The target is a putative pre-16S rRNA nuclease from Pseudomonadota.

Target sequence: MPEPAGTLLGIDFGLRTVGLAVGHHLTGSARPLEPIRYRDTDSLMEQLDDVLSQWRPALLVIGLPLGGDGDESDMSRRVRDFASRLAKRHDAIDIRFHDERLTSHAAAEHHASRRQQGRAKRRDAERLDSVAASLILESWMGEHP

Starting minibinder sequence: SSEARIKFYKNLAEKVVAGLKKIKEELKGKLSKEEMKEFNRVANDWLLDFLQWVLKKIKKEEKKIAKAKQ

Predicted complex (target, then binder):
């Protein structure tokens, strides 16, 4: 039984960290959640099970990092694979992609910075992953009032 | 019964969301852009906390139903 009353979950998928945010259509606002750190797919999926059980969202919005010309990137293909695995695991939950080029400039800059940063700065980027998820979710809600 | 309590909490959540929607509609045009933004932020925080409370209550009853079936 998915959601009473229309909660949404935003997801910023990364190779070692997944940013999370929760929001609602009524307000058009999103709140960052604690990001997930993981080393393998099973661990990620177990942690996501807990988050989904906690919030029972009606809709997942997953950022899709397409190339500048709109073509698939290595990362966008990984996002689609992640979403496919998640959909098979949670078949009652509606999953939508949001083109990250449509997200605020701050979210796009966060992703660009994360790709270029060295090891020492990754923990700072991980704390911002859930902020990026909130911007993705707010952008999606703005395009789908 | 636990089933009845679950129905009650689901209905309560639906009524609260509908009530908040009506309040927001009544404030539309009365608040500045900045005031509406702050209203949405505060309402969002409250609503999400309330819905978490509702889900916690529902999960408690679901556990009772699952235990009774053992």
């Amino acid at each position: 039984m998915p959601e009473p009353a229309g909660t949404l979950l935003g997801i910023d998928f990364g190779l070692r960290t997944v940013g999370l945010a929760v929001g609602h259509h009524l307000t058009g606002s999103a709140r960052p959640l604690e990001p997930i750190r993981y080393r393998d797919t099973d661990s990620l999926m177990e942690q996501l099970d807990d988050v989904l059980s906690q919030w029972r969202p009606a809709l997942l919005v997953i950022g899709l990092p397409l190339g500048g010309d709109g073509d698939e990137s290595d990362m966008s293909r990984r996002v689609r694979d992640f979403a496919s695995r998640l959909a098979k695991r949670h078949d009652a939950i509606d999953i939508r992609f949001h083109d990250e080029r449509l997200t605020s400039h701050a979210a796009a800059e966060h992703h660009a910075s994360r790709r270029q940063q060295g090891r020492a700065k990754r923990r700072d980027a991980e704390r911002l992953d859930s902020v990026a998820a909130s911007l993705i979710l707010e952008s999606w809600m703005g395009e789908h009032p | 019964s636990s089933e009845a309590r679950i129905k009650f909490y689901k209905n309560l959540a639906e009524k609260v969301v509908a009530g908040l929607k009506k309040i927001k509609e009544e404030l539309k045009g009365k608040l500045s852009k900045e005031e509406m933004k702050e209203f949405n932020r505060v309402a969002n925080d409250w609503l999400l906390d309330f819905l978490q409370w509702v889900l916690k209550k529902i999960k408690k009853e679901e556990k009772k139903i699952a235990k009774a079936k053992q």

Every structure and binding effect here comes from computation, not from measurement.

Q: Would L48I+L55F hurt how this binder sticks to the target?

A: Yes, it is predicted to hurt badly. In the binder's second helix, I48 still lies against target V22, G23, R31 and W55, while F55 keeps target W55 and R56 and adds P4. However, binder Q52 and K59 lose their hydrogen bonds to target Q54 and S53. The new shapes may shift how the helix sits.

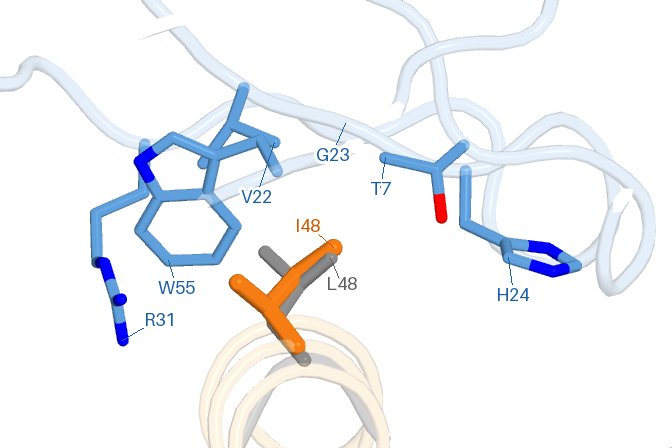
L48I beside target V22, G23, R31 and W55, with the old side chain gray, the new one orange and target residues blue. Dashes in these pictures mark polar contacts in a single prediction; the text goes by what most predictions agree on, which may be fewer bonds.

Q: Give me a call on N44D+L51P: keep, cut, or indifferent?

A: Cut; predicted binding worsens sharply. Binder N44 hydrogen-bonds to target T27, and L51 grazes target A5, T7 and H24, but the variant cannot be placed reliably. Proline probably disrupts the second helix, though the new charge at 44 may also contribute.

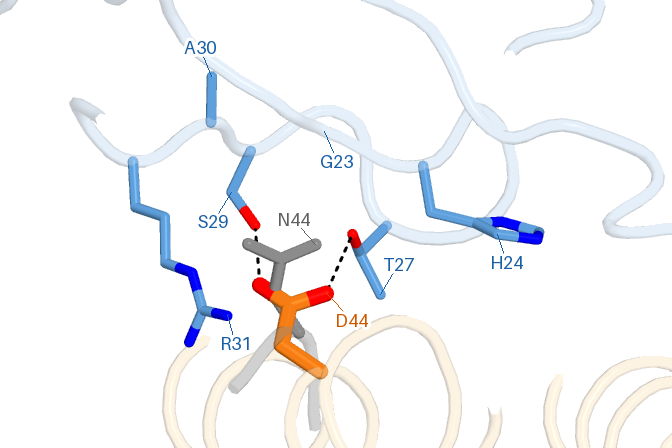
N44D near target T27, S29 and R31.

Q: Does L20F+Q52P impair binding to the target?

A: Yes, modelled binding is severely impaired. Beforehand, L20 in the binder's first helix rests on target L26, and Q52 hydrogen-bonds to target Q54; afterward, no convincing bound arrangement emerges. Proline, which lacks the backbone hydrogen that a helix relies on, is again a suspect.

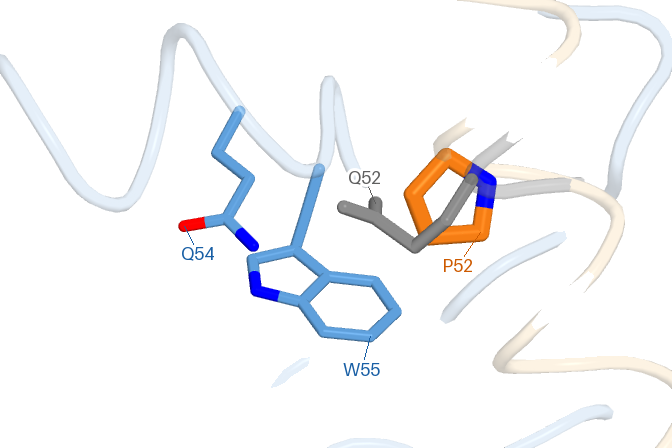
Q52P beside target Q54 and W55.

Q: Compare L20Y+Q52W with the best design so far: which binds more tightly?

A: The best design so far, still the starting one, is predicted to. Binder Y20 reaches target T27 as well as L26, but W52 only leans on target Q54 and W55, without glutamine's hydrogen bonds. Binder K59 also loses its bond to the target S53 backbone. Aromatic bulk seems a poor trade for these polar links.

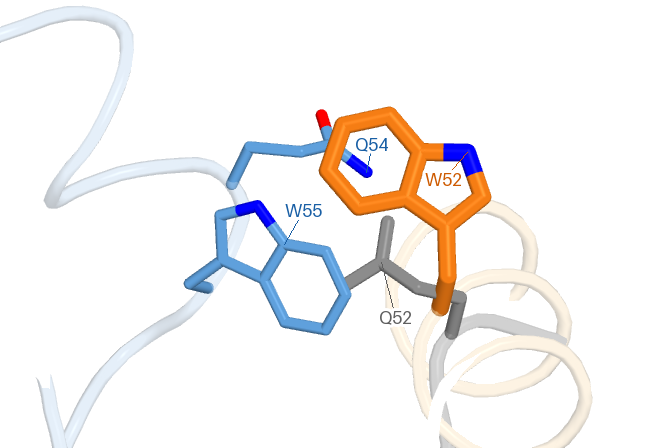
Q52W beside target Q54 and W55.

Q: Would N44S+K57E weaken the binder's hold?

A: No, it is expected to help, and both mutations carry forward. Binder S44 keeps the hydrogen bond to target T27 and adds one to the S29 backbone. Binder D45 gains a backbone hydrogen bond with target R31, although K59 loses its bond to the target S53 backbone. Position 57 makes no steady contact either way, so a closer fit by the shorter serine is a plausible, unproven explanation.

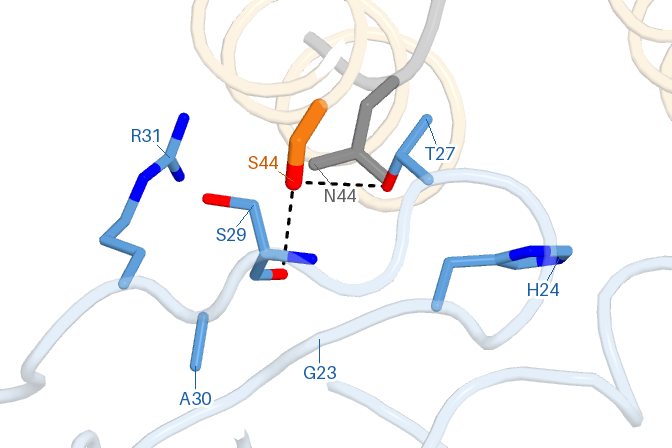
N44S among target T27, S29 and R31.

Q: What is your call on E14V+L20I: keep, cut, or indifferent?

A: Cut; computed binding falls steeply. In the binder's first helix, V14 gives up glutamate's contact with target P2, while I20 still meets target L26. Binder R41 also ends up near target R114. The lost contact and the repulsion between these positive charges may both matter.

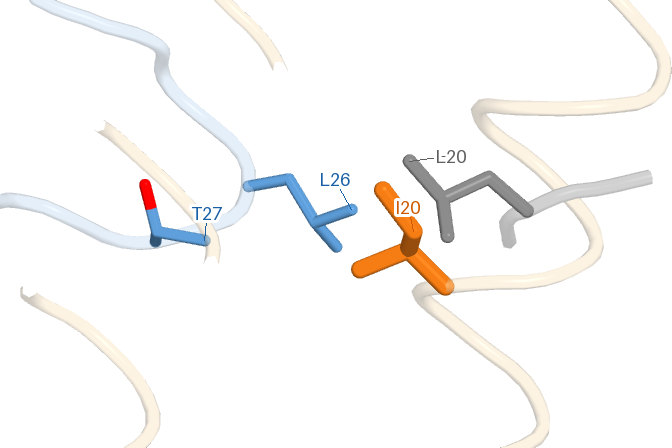
L20I next to target L26 and T27.

Q: Does L48F+E62R impair binding?

A: Yes, the predicted loss is large, and the variant finds no dependable position on the target. Phenylalanine may be too big for the space L48 fills among target V22, G23, R31 and W55. Meanwhile, E62R replaces the salt-bridge partner of target R56 with a like charge. Either could be responsible.

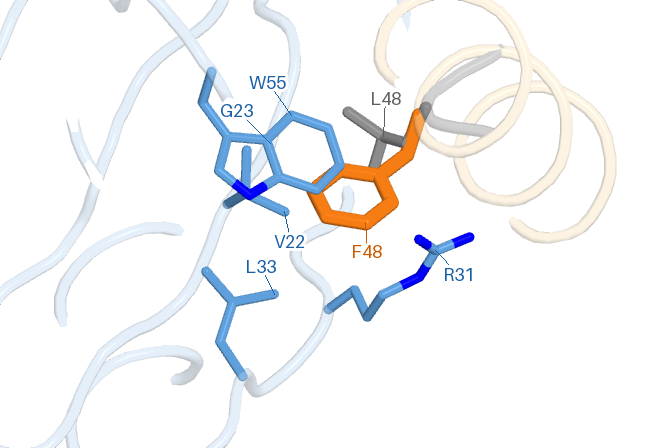
L48F laid onto the earlier design's pose, near target V22, R31 and W55.

Q: Which binds more tightly, A13T+S44Q or the best design so far?

A: The best design so far does, by prediction. Binder Q44 retains serine's hydrogen bonds to target T27 and S29, and T13 loses only alanine's faint touch on target P4. The contacts do not really explain the decline.

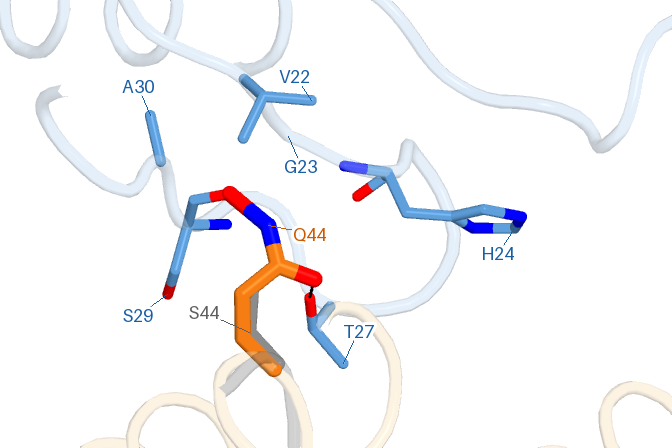
S44Q among target H24, T27 and S29.

Q: Would N40V+L55D hurt how the binder sticks?

A: Yes, it is predicted to hurt greatly. Binder N40 ordinarily sits against target T27, and L55 against target W55 and R56; with the mutations, the placement becomes uncertain. Aspartate might look like a partner for arginine, but shedding its water to lie against tryptophan is probably costly. N40V may share the blame.

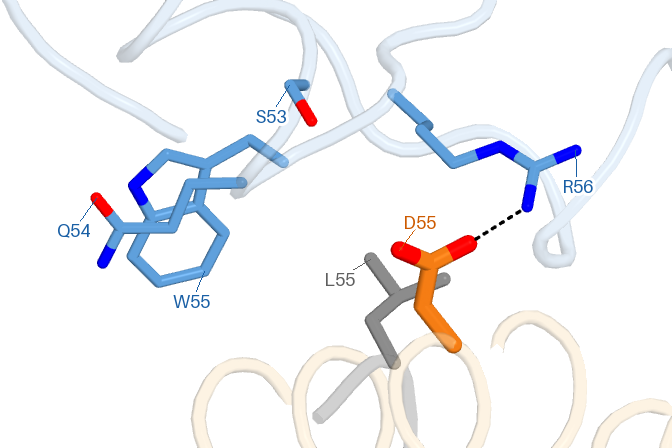
L55D near target W55 and R56.

Q: Keep, cut, or indifferent on F50L+Q52E?

A: Indifferent; predicted binding is about flat, so neither mutation carries forward. Binder E52 keeps the contact with target W55 and adds a salt bridge to R31 and a hydrogen bond to Q54. Binder position 50 has no steady contact either way, but L48 loses touch with target W55. Gains and losses may cancel.

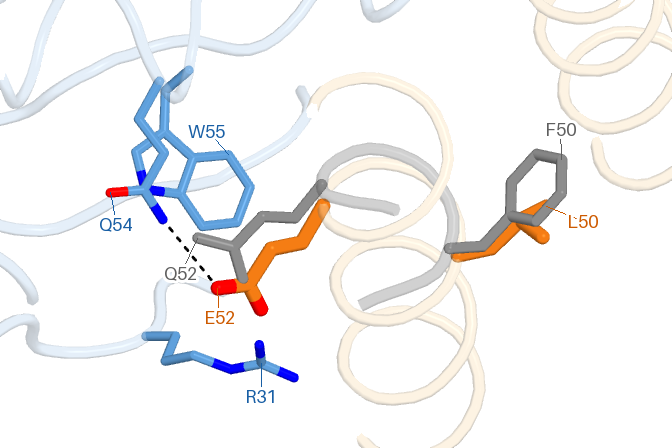
F50L+Q52E with target R31, Q54 and W55.

Q: Does L48V+K59P impair binding to the target?

A: Yes, modelled binding is much weaker. The shorter V48 no longer reaches target R31, and P59 loses lysine's hydrogen bond to target S53. Binder D45 also lets go of target R31, and L55 of target W55. Losses so spread out suggest that the second helix is poorly seated.

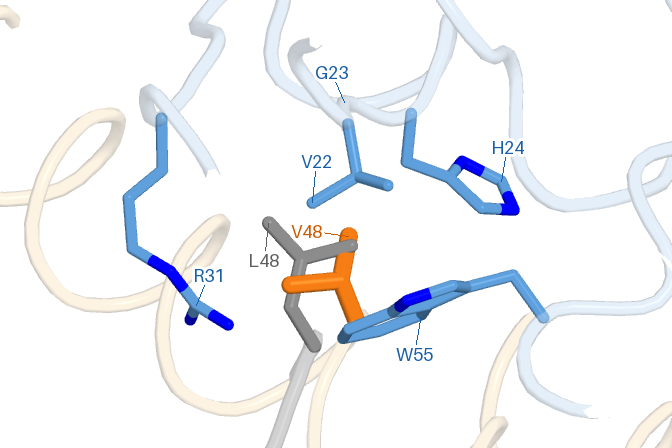
L48V among target V22, G23, R31 and W55.

Q: Set E14Y+L48D against the best design so far: which holds more tightly?

A: The best design so far, by a wide predicted margin. There, binder E14 touches target P2, and L48 nestles by target V22 and W55, whereas the variant yields no trustworthy complex. Burying a charge in that largely nonpolar patch is a likely problem, even with target R31 nearby, though E14Y is not cleared.

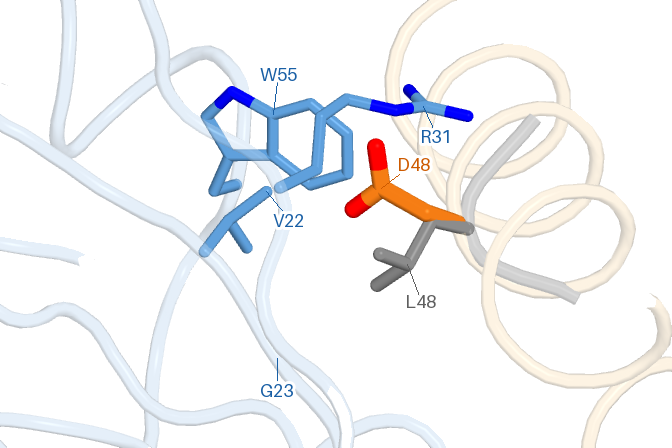
L48D laid onto the earlier design's pose, with target V22, G23, R31 and W55.

Q: Would S44N+L47S loosen the binder's grip?

A: Yes, it is predicted to loosen it greatly. Binder N44 still hydrogen-bonds to target T27 and S29, but S47 hardly reaches target H24, which leucine lies against. Binder N40 loses target T27, and D45 its backbone bond with target R31. Since N44 merely restores the starting residue, losing leucine's bulk probably explains part of so large a drop.

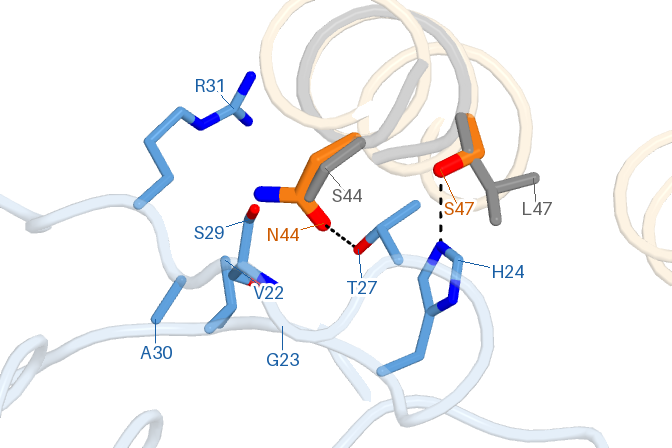
S44N+L47S near target H24, T27 and S29.

Q: Give me a call on K10F+S44I: keep, cut, or indifferent?

A: Cut; computed binding is far worse, with no well-defined complex. Binder K10 only brushes target P2, whereas S44 hydrogen-bonds to target T27 and S29. Isoleucine's side chain cannot make such bonds, which may be the trouble, although the mutations are not tested apart.

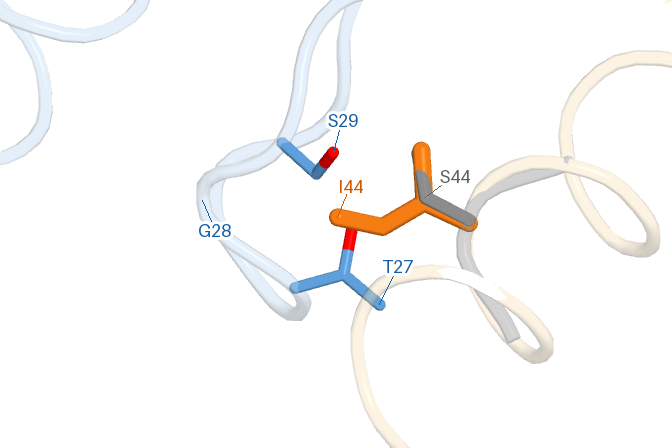
S44I laid onto the earlier design's pose, beside target T27, G28 and S29.

Q: Does S44T+L51T impair binding?

A: No, it improves predicted binding, and both mutations carry forward. Binder T44 keeps a hydroxyl and the hydrogen bond to target T27, and now rests against S29 instead of bonding to its backbone. T51, like leucine, only skims the target. Binder K59 shifts its hydrogen bond to the backbone of target S53 and regains contact with R56. Threonine's extra methyl at 44 may improve the fit, or the smaller residue at 51 may let the helix settle.

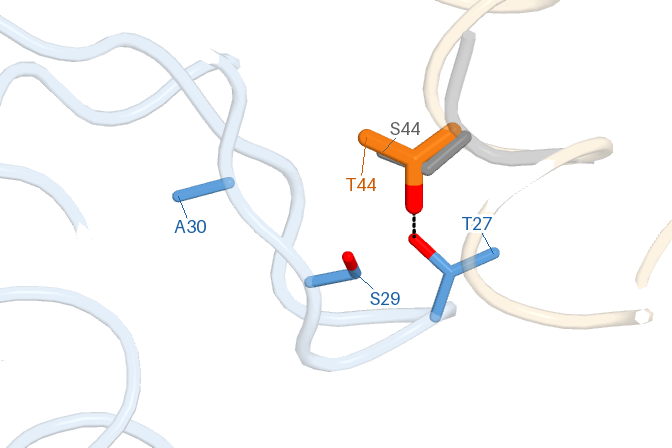
S44T beside target T27, S29 and A30.

Q: Compare T44S+D45A with the best design so far: which binds more tightly?

A: The best design so far is expected to. Binder S44 recovers the hydrogen bond to the target S29 backbone, and A45 makes a backbone bond with target R31, which D45 only grazes. Those gains do not account for a decline; losing threonine's methyl, or a negative charge near R31, might.

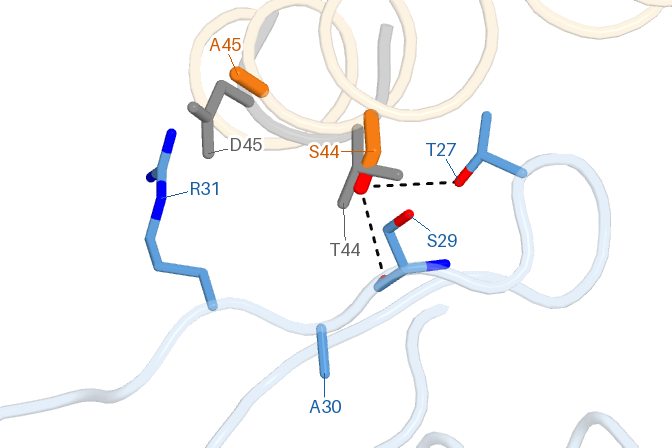
T44S+D45A with target T27, S29 and R31.

The best design overall carries N44T+L51T+K57E and is predicted to bind far better than the starting one.

Final sequence: SSEARIKFYKNLAEKVVAGLKKIKEELKGKLSKEEMKEFNRVATDWLLDFTQWVLKEIKKEEKKIAKAKQ

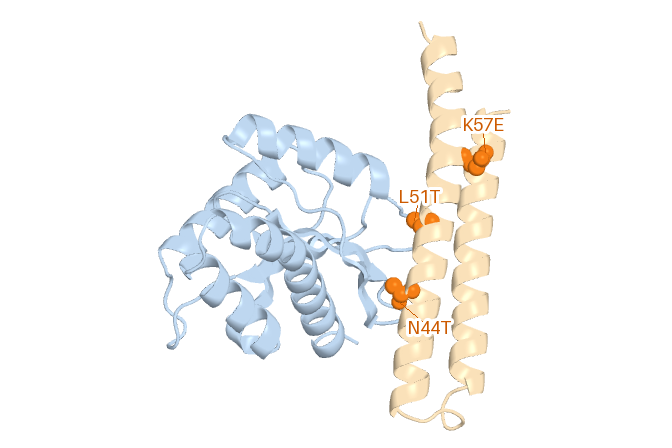
The final complex, with the target pale blue, the binder pale orange and the side chains that differ from the start as orange spheres.

So what does this target want? The predictions favor an unbroken second helix with leucines at binder positions 47, 48 and 55, covering target V22, G23, H24 and W55. At binder 44, they favor a small hydroxyl side chain that hydrogen-bonds to target T27, with threonine in the best combination. Polar partners surround this core: binder D49 and E62 pair with target R31 and R56, while binder Q52 and K59 hydrogen-bond to target Q54 and S53. Glutamate also appears tolerable at 52. From the binder's first helix, L20, K21 and K24 hold target L26.

The predictions disfavor variants that put proline in the second helix, reshape or charge the contact leucines, place a purely nonpolar side chain at 44, or face target R56 with another arginine. Because the mutations all come in pairs, each preference at a single position remains an inference.